The target is nucleoid-associated protein GCM10007100_28140 from Roseibacillus.

Target sequence: MNIAKLMEQAKKLQEAQADLSSKTVEASDPSGKVTVVANGAGEIQSLTIDPAIVSADDTEFLQNLVMSTCNSALKEARESAAKDMAANLNIPGLG

Starting minibinder: SSDLEDIEKNLKEYLEEIEEALEEELGSTEEYKEDFEEVKKAADKVIKAIKDGDDDDEIDDAILDFFRNLLKFFQKVIPLLLQKKLSQ

Computed backbone of the complex, before any changes:
Amino acid sequence: MNIAKLMEQAKKLQEAQADLSSKTVEASDPSGKVTVVANGAGEIQSLTIDPAIVSADDTEFLQNLVMSTCNSALKEARESAAKDMAANLNIPGLG
Amino acid sequence: SSDLEDIEKNLKEYLEEIEEALEEELGSTEEYKEDFEEVKKAADKVIKAIKDGDDDDEIDDAILDFFRNLLKFFQKVIPLLLQKKLSQ
């Protein structure tokens, strides 16, 4: 690798890392009542809950569904981020 | 799997190419050596996570940590390269 290629790699990495916050994934529970959007930086951007499943008599169900959907969104966001970073630097098999 | 051997080879070759390029341009200098050792350690953690059969989420976290260390390293090195070119 020559120095020009090295500086190109550094620029690609810096741009890919800066872009992670703007790259989002969306996950929903199987019934589509909870939707979570997360970004490649590991931040939840939005959480939407259909009022139809909100009940004061069964908060544990809602809590578990929200937690599960958040974890799914964050897991998908990490996977996408790792793949994007690896692809931008062209490291075969990584991500 | 056979993918692990390819990943380990490709990652190590990538880092060796970087190290060779920097040694040629800047010489062997302590200014970036510590940061590059952290990159090597982060790469070893990716390889170890895959070898140990860690779940995909843990492997993806290790991969992202490797890229964060690599970025920190580049942020150290690019100014050094630019400073050397300006002093020539």

All structures and effects on binding described here are computed predictions, not measurements.

What does Y14->W + F67->M + F74->E do to the starting binder?

Prediction: Binding is much weaker, so the starting binder remains the template, the design to beat. In helix 1, W14 keeps the hydrogen bond to target Q9. In helix 3, M67 loses the phenylalanine's contacts with target L13, I91 and L94. F74 lay against target L6, Q9, A10 and L13, whereas E74 reaches only A10. Lost packing and a charge on a greasy surface are the likely costs.

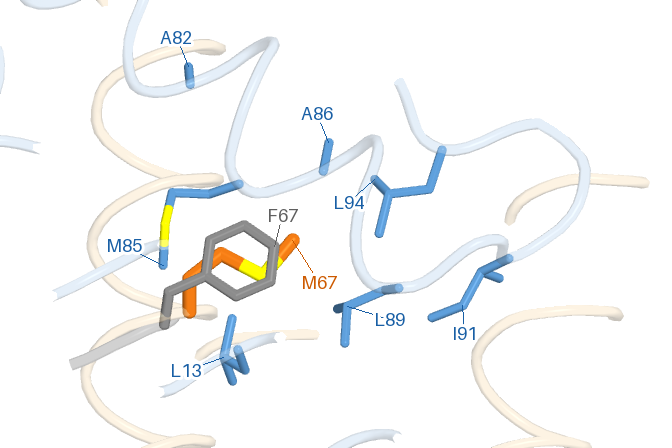
F67->M is shown near target L13, M85 and L89, with the old side chain gray, the new one orange and target residues blue. Dashes in these pictures mark polar contacts in a single prediction; some don't hold up in repeat predictions, and the text doesn't count them.

How does the binder fare with L11->A + L70->A + L81->A?

Prediction: Binding weakens, and the swaps are dropped. A70 in helix 3 only grazes target L13, which the leucine rested against. A81 still meets target I3, and A11 in helix 1 sits closer to target I91. Few direct contacts disappear, so removing these leucines may also loosen the binder's own core.

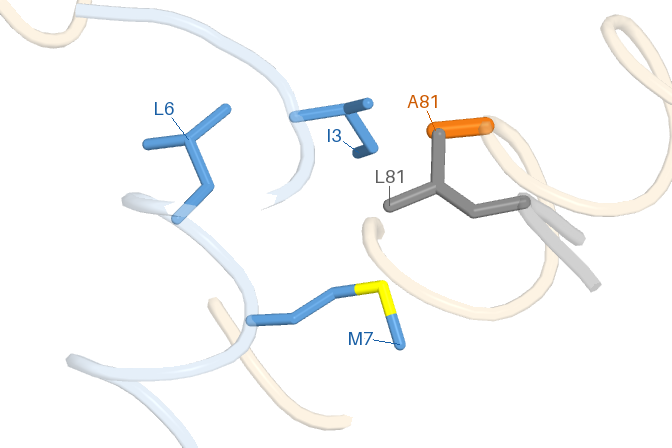
L81->A is shown with target I3, L6 and M7.

What happens in helix 1 with N10->L + Y14->R?

Prediction: Binding is about the same, and the template stays. L10 trades a hydrogen bond to the backbone of target P92 for packing against I91. R14 gives up target M1, Q9 and I91 but bonds to the backbone of L89. The gains may offset the losses, and neither original hydrogen bond appears indispensable.

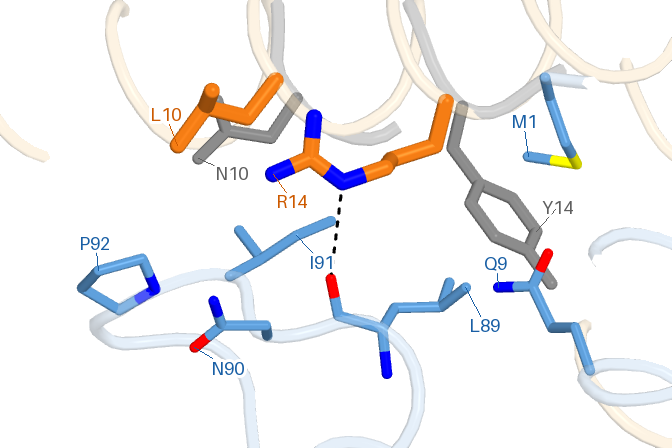
N10->L and Y14->R are shown with target M1, Q9 and L89 through P92.

What comes of I63->L + L64->K in helix 3?

Prediction: This design binds far more weakly and is set aside. L63 keeps the isoleucine's contacts with target A82 and L94. L64 nestled against target R78, A81 and A82, but K64 finds no stable partner. Lysine probably suits this patch poorly, since it brings a positive charge toward small nonpolar residues and an arginine.

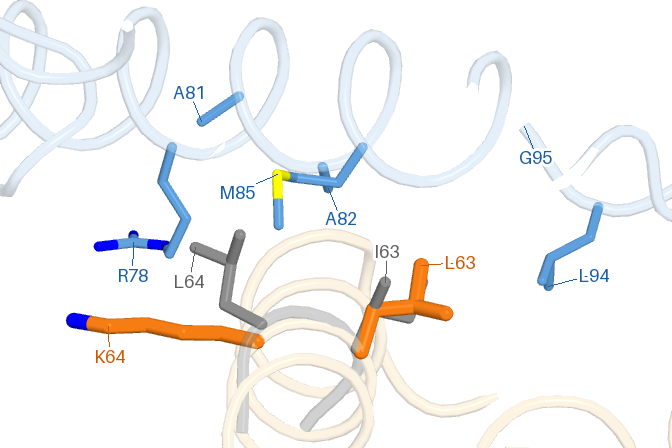
I63->L and L64->K are shown with target R78, A81, A82 and L94.

How does I18->V + L81->Y affect binding?

Prediction: Binding is stronger, and this design becomes the template. V18 in helix 1 touches target M1 and L6, as the isoleucine did. Near the end of helix 3, Y81 keeps target I3 and adds M7, while binder I78 draws away from M7 and A10. A broad ring plausibly covers these hydrophobic side chains well, though neither swap is tried alone.

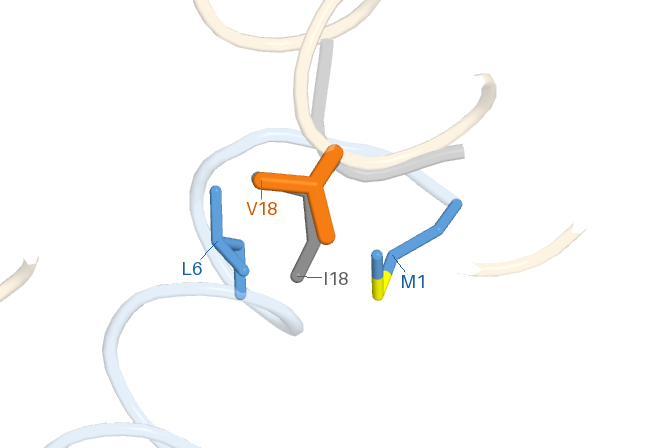
I18->V is shown with target M1 and L6.

What follows from N10->F + D56->K + I78->Q?

Prediction: The result is stronger binding, and all three swaps enter the template. N10 met only target P92, whereas F10 gives up its hydrogen bond and spreads across L89, N90, I91 and P92. In helix 3, Q78 turns glancing contacts into packing against target M7 and a hydrogen bond to Q14. K56 just brushes target E79, a more compatible neighbor for lysine than for aspartate. Any of these could contribute.

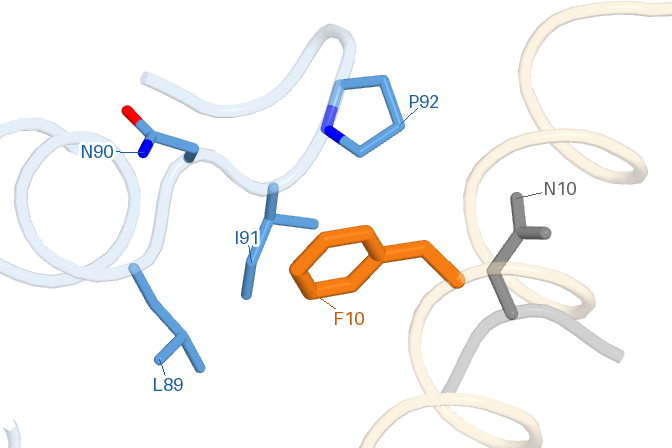
N10->F is shown with target L89, N90, I91 and P92.

Where does D57->S + D60->A + L71->I in helix 3 lead?

Prediction: Binding hardly changes, so the template is kept. S57 replaces the salt bridge to target R78 with a hydrogen bond, and its backbone bonds to E79. A60 removes a negative charge beside target E79. I71 retains the leucine's contacts with target L13, Q14 and Q17. The salt bridge seems replaceable, at least in this combination.

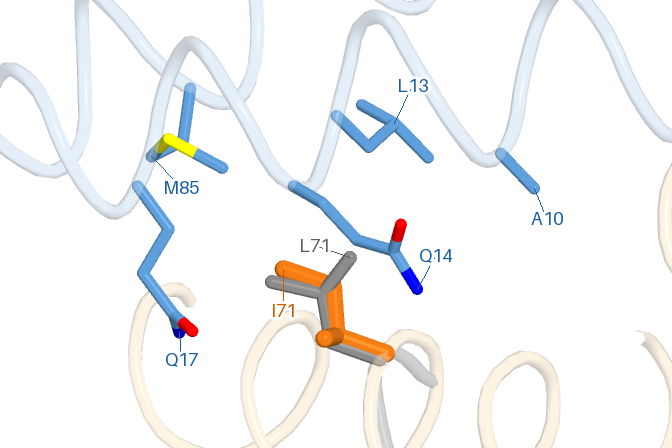
L71->I is shown with target L13, Q14 and Q17.

What is the effect of D60->Y + L70->P?

Prediction: Binding becomes much weaker, and the design is discarded. In the template, D60 lies against target E79 and A82, and L70 skims L13 and L89. The new complex is too uncertain for contacts to be read. Proline lacks the backbone NH that a helix needs, so it may disrupt helix 3.

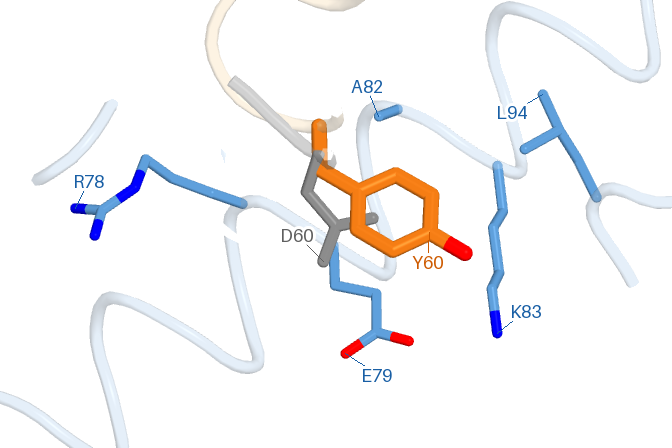
D60->Y is shown with target R78, E79, A82 and K83.

How does the template respond to A21->V + L71->I + F74->L?

Prediction: Binding is essentially unchanged, and nothing is carried forward. V21 in helix 1 settles against target N2 and I3, which alanine scarcely reached. I71 again preserves the leucine's contacts, and L74 meets target L6 and A10 just as the phenylalanine does. Position 74 apparently can do without a ring if it stays hydrophobic.

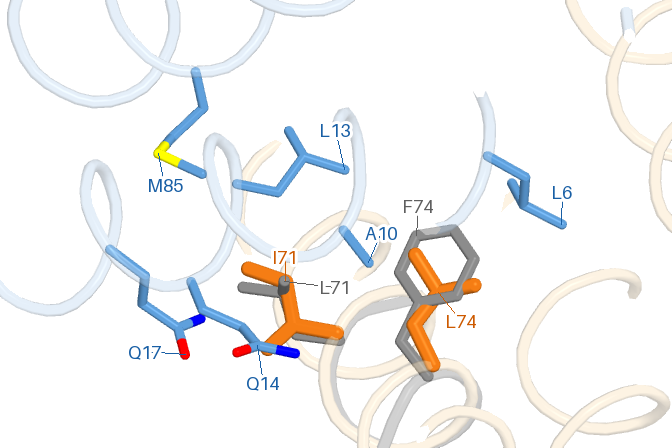
L71->I and F74->L are shown with target L6, A10, L13, Q14 and Q17.

What about D60->Y + F74->S?

Prediction: Binding is weaker, leaving the template in place. Y60 keeps target E79 and A82 and adds K83, so the tyrosine can be accommodated, which points to proline as the earlier disruption. S74 loses target L6 and only brushes A10 and Q14. Together with the glutamate and leucine designs, this suggests that position 74 needs nonpolar bulk.

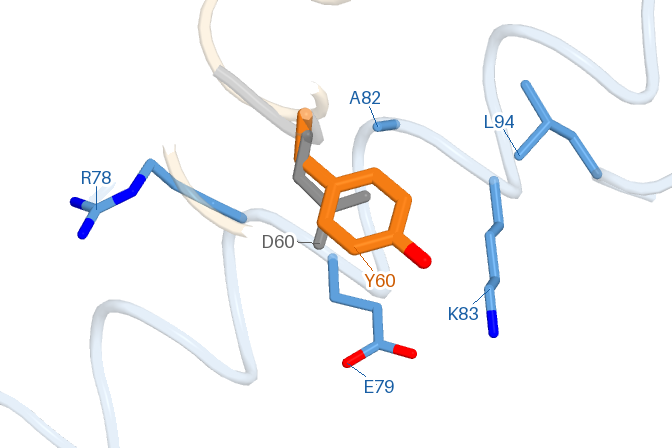
D60->Y is shown with target E79, A82 and K83.

What does Y14->N + F66->K bring?

Prediction: Much weaker binding results, and neither swap is kept. The short N14 loses the tyrosine's contacts with target M1, Q9 and L89 and merely grazes P92. In helix 3, K66 exchanges packing against target L89 for a hydrogen bond to the backbone of G95. Binder F10 also loses target L89, so the hydrophobic cover around that leucine seems to come apart.

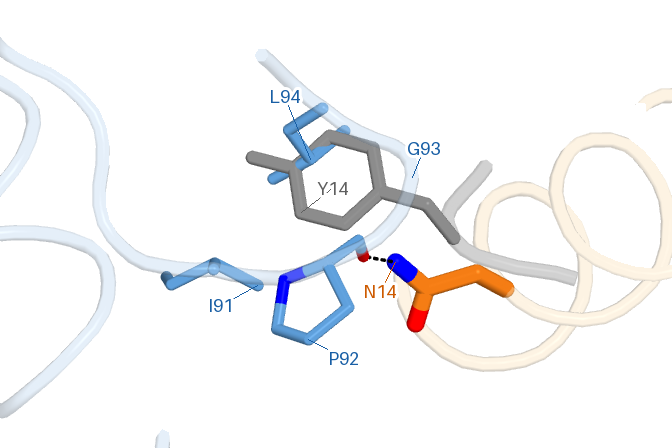
Y14->N is shown with target I91, P92, G93 and L94, the old binder overlaid on the new pose.

How does F10->M + L22->F + F67->L compare with the template?

Prediction: It binds more weakly and is not adopted. F22 in helix 1 adds target M7 to I3 and L6. However, M10 keeps only target P92 from the loop that F10 covered, and L67 loses target L13 and I91. The two lost rings probably matter more than the one gained.

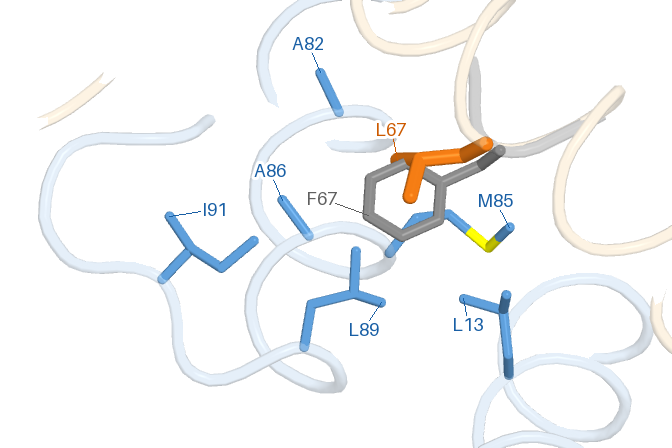
F67->L is shown with target L13, M85, A86, L89 and I91.

What happens with A21->Y + L64->W + F67->L?

Prediction: Binding is far weaker, so the template stands. Y21 bonds to the backbone of target M1, and W64 adds target M85 to the leucine's contacts. L67, though, touches only target A82 and A86, no longer bridging L13 and L89. Binder D57 and D61 also end up near the like-charged target E79. The bulkier residues may shift the fit, compounding the loss of F67.

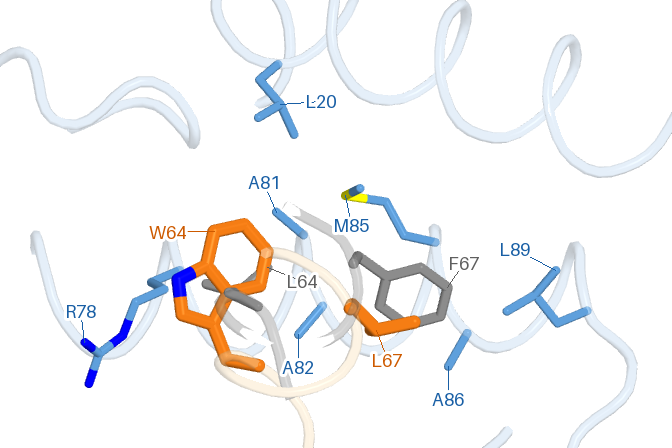
L64->W and F67->L are shown with target R78, A81, A82, M85 and A86.

What is the outcome of Y14->H + I63->Y + Q78->M?

Prediction: Binding weakens sharply, and the swaps are left behind. H14 keeps the hydrogen bond to target Q9 but loses the packing around it. Y63 leaves target A82 for I91 while retaining L94. M78 still touches target M7 but loses the bond to Q14. Binder F10 and F66 both slip off target L89, so the cost may be spread across the interface.

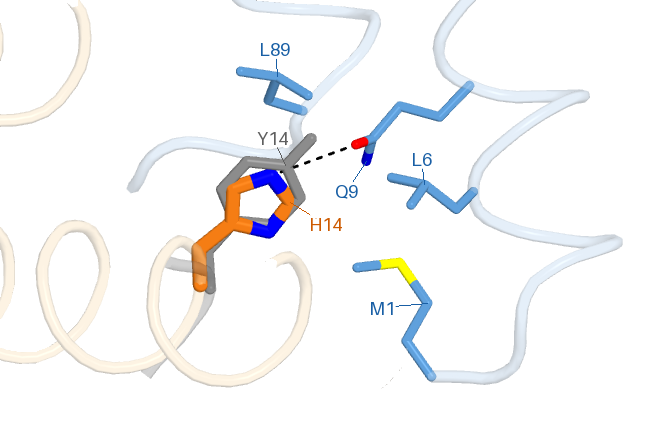
Y14->H is shown with target M1, L6, Q9 and L89.

How does F10->I + L70->K + L71->I turn out?

Prediction: The design binds much more weakly and does not replace the template. I10 makes only faint contact with target I91 and P92, where F10 covered the loop. K70 reaches target L13, bringing a charge to a hydrophobic spot. I71 keeps the usual contacts and was tolerated earlier, making the other two swaps the likelier causes.

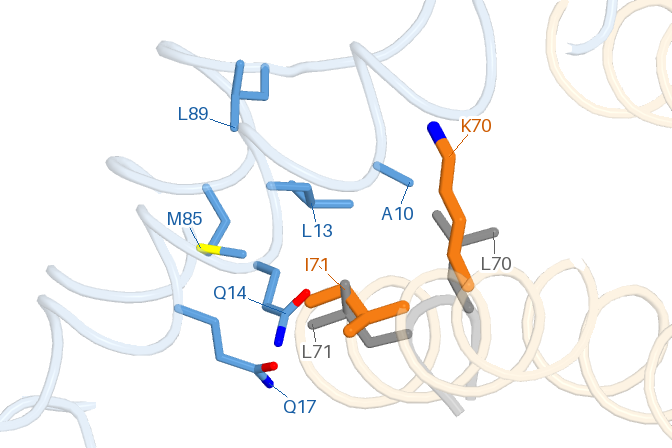
L70->K and L71->I are shown with target L13, Q14, Q17 and L89.

What does F67->Y + L71->F + Y81->L do in helix 3?

Prediction: Binding is much weaker, and the template is retained. Y67 gains a hydrogen bond to target N88 but loses A86 and I91. F71 has the same partners as the leucine, and L81 adds target L6 to I3 and M7. The contacts do not readily explain so large a drop, though the added hydroxyl or the bulk at 71 may fit poorly.

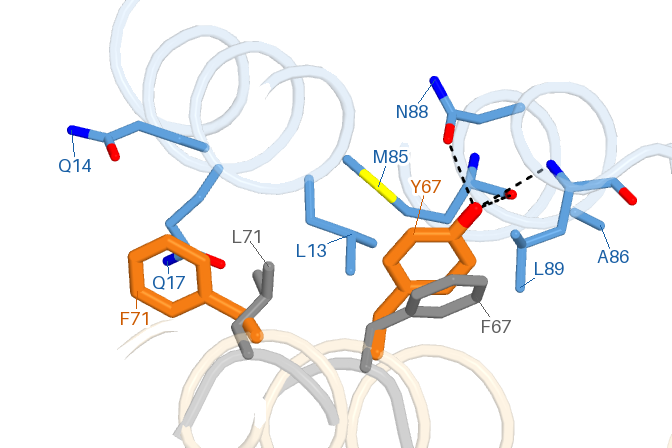
F67->Y and L71->F are shown with target L13, Q14, Q17, M85, N88 and L89.

Which design is best overall?

Prediction: The starting binder with N10->F + I18->V + D56->K + I78->Q + L81->Y ranks highest, with stronger predicted binding than the start and a confidently modelled interface.

Final sequence: SSDLEDIEKFLKEYLEEVEEALEEELGSTEEYKEDFEEVKKAADKVIKAIKDGDDKDEIDDAILDFFRNLLKFFQKVQPLYLQKKLSQ

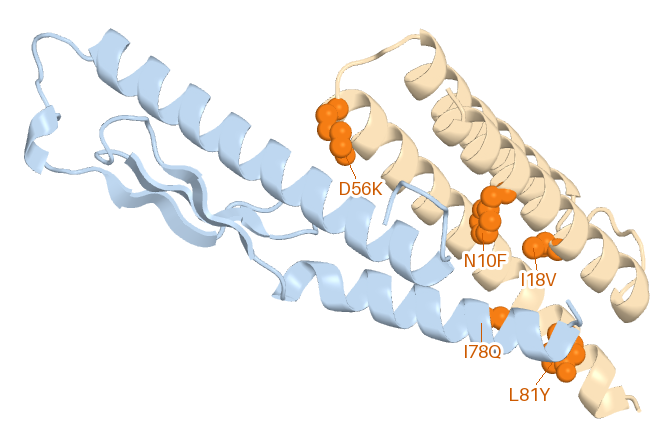
The final complex is shown with the target pale blue, the binder pale orange and the changed side chains as orange spheres.

What does this target want from a binder?

The predictions favor a largely hydrophobic face on binder helices 1 and 3, although swaps made together leave each position's role an inference. At the center, F67 bridges target L13 and the stretch from M85 to I91, and every design replacing it has weaker predicted binding. Around it, the models favor leucine at 64 against target A81 and A82, leucine or isoleucine at 71 against L13, and phenylalanine or leucine at 74 against L6 and A10.

Further out, they favor F10 on the target's L89 to P92 loop, Y81 over target I3 and M7, and Q78 bonding to target Q14. Y14 spans target M1, Q9 and L89, though arginine is tolerated there alongside L10. The acids at binder 57 and 60 appear replaceable.

The predictions argue against charges at binder 64, 66, 70 and 74, small side chains at 70 and 74, and proline within helix 3. An extra hydrogen bond is not expected to make up for lost packing at the center.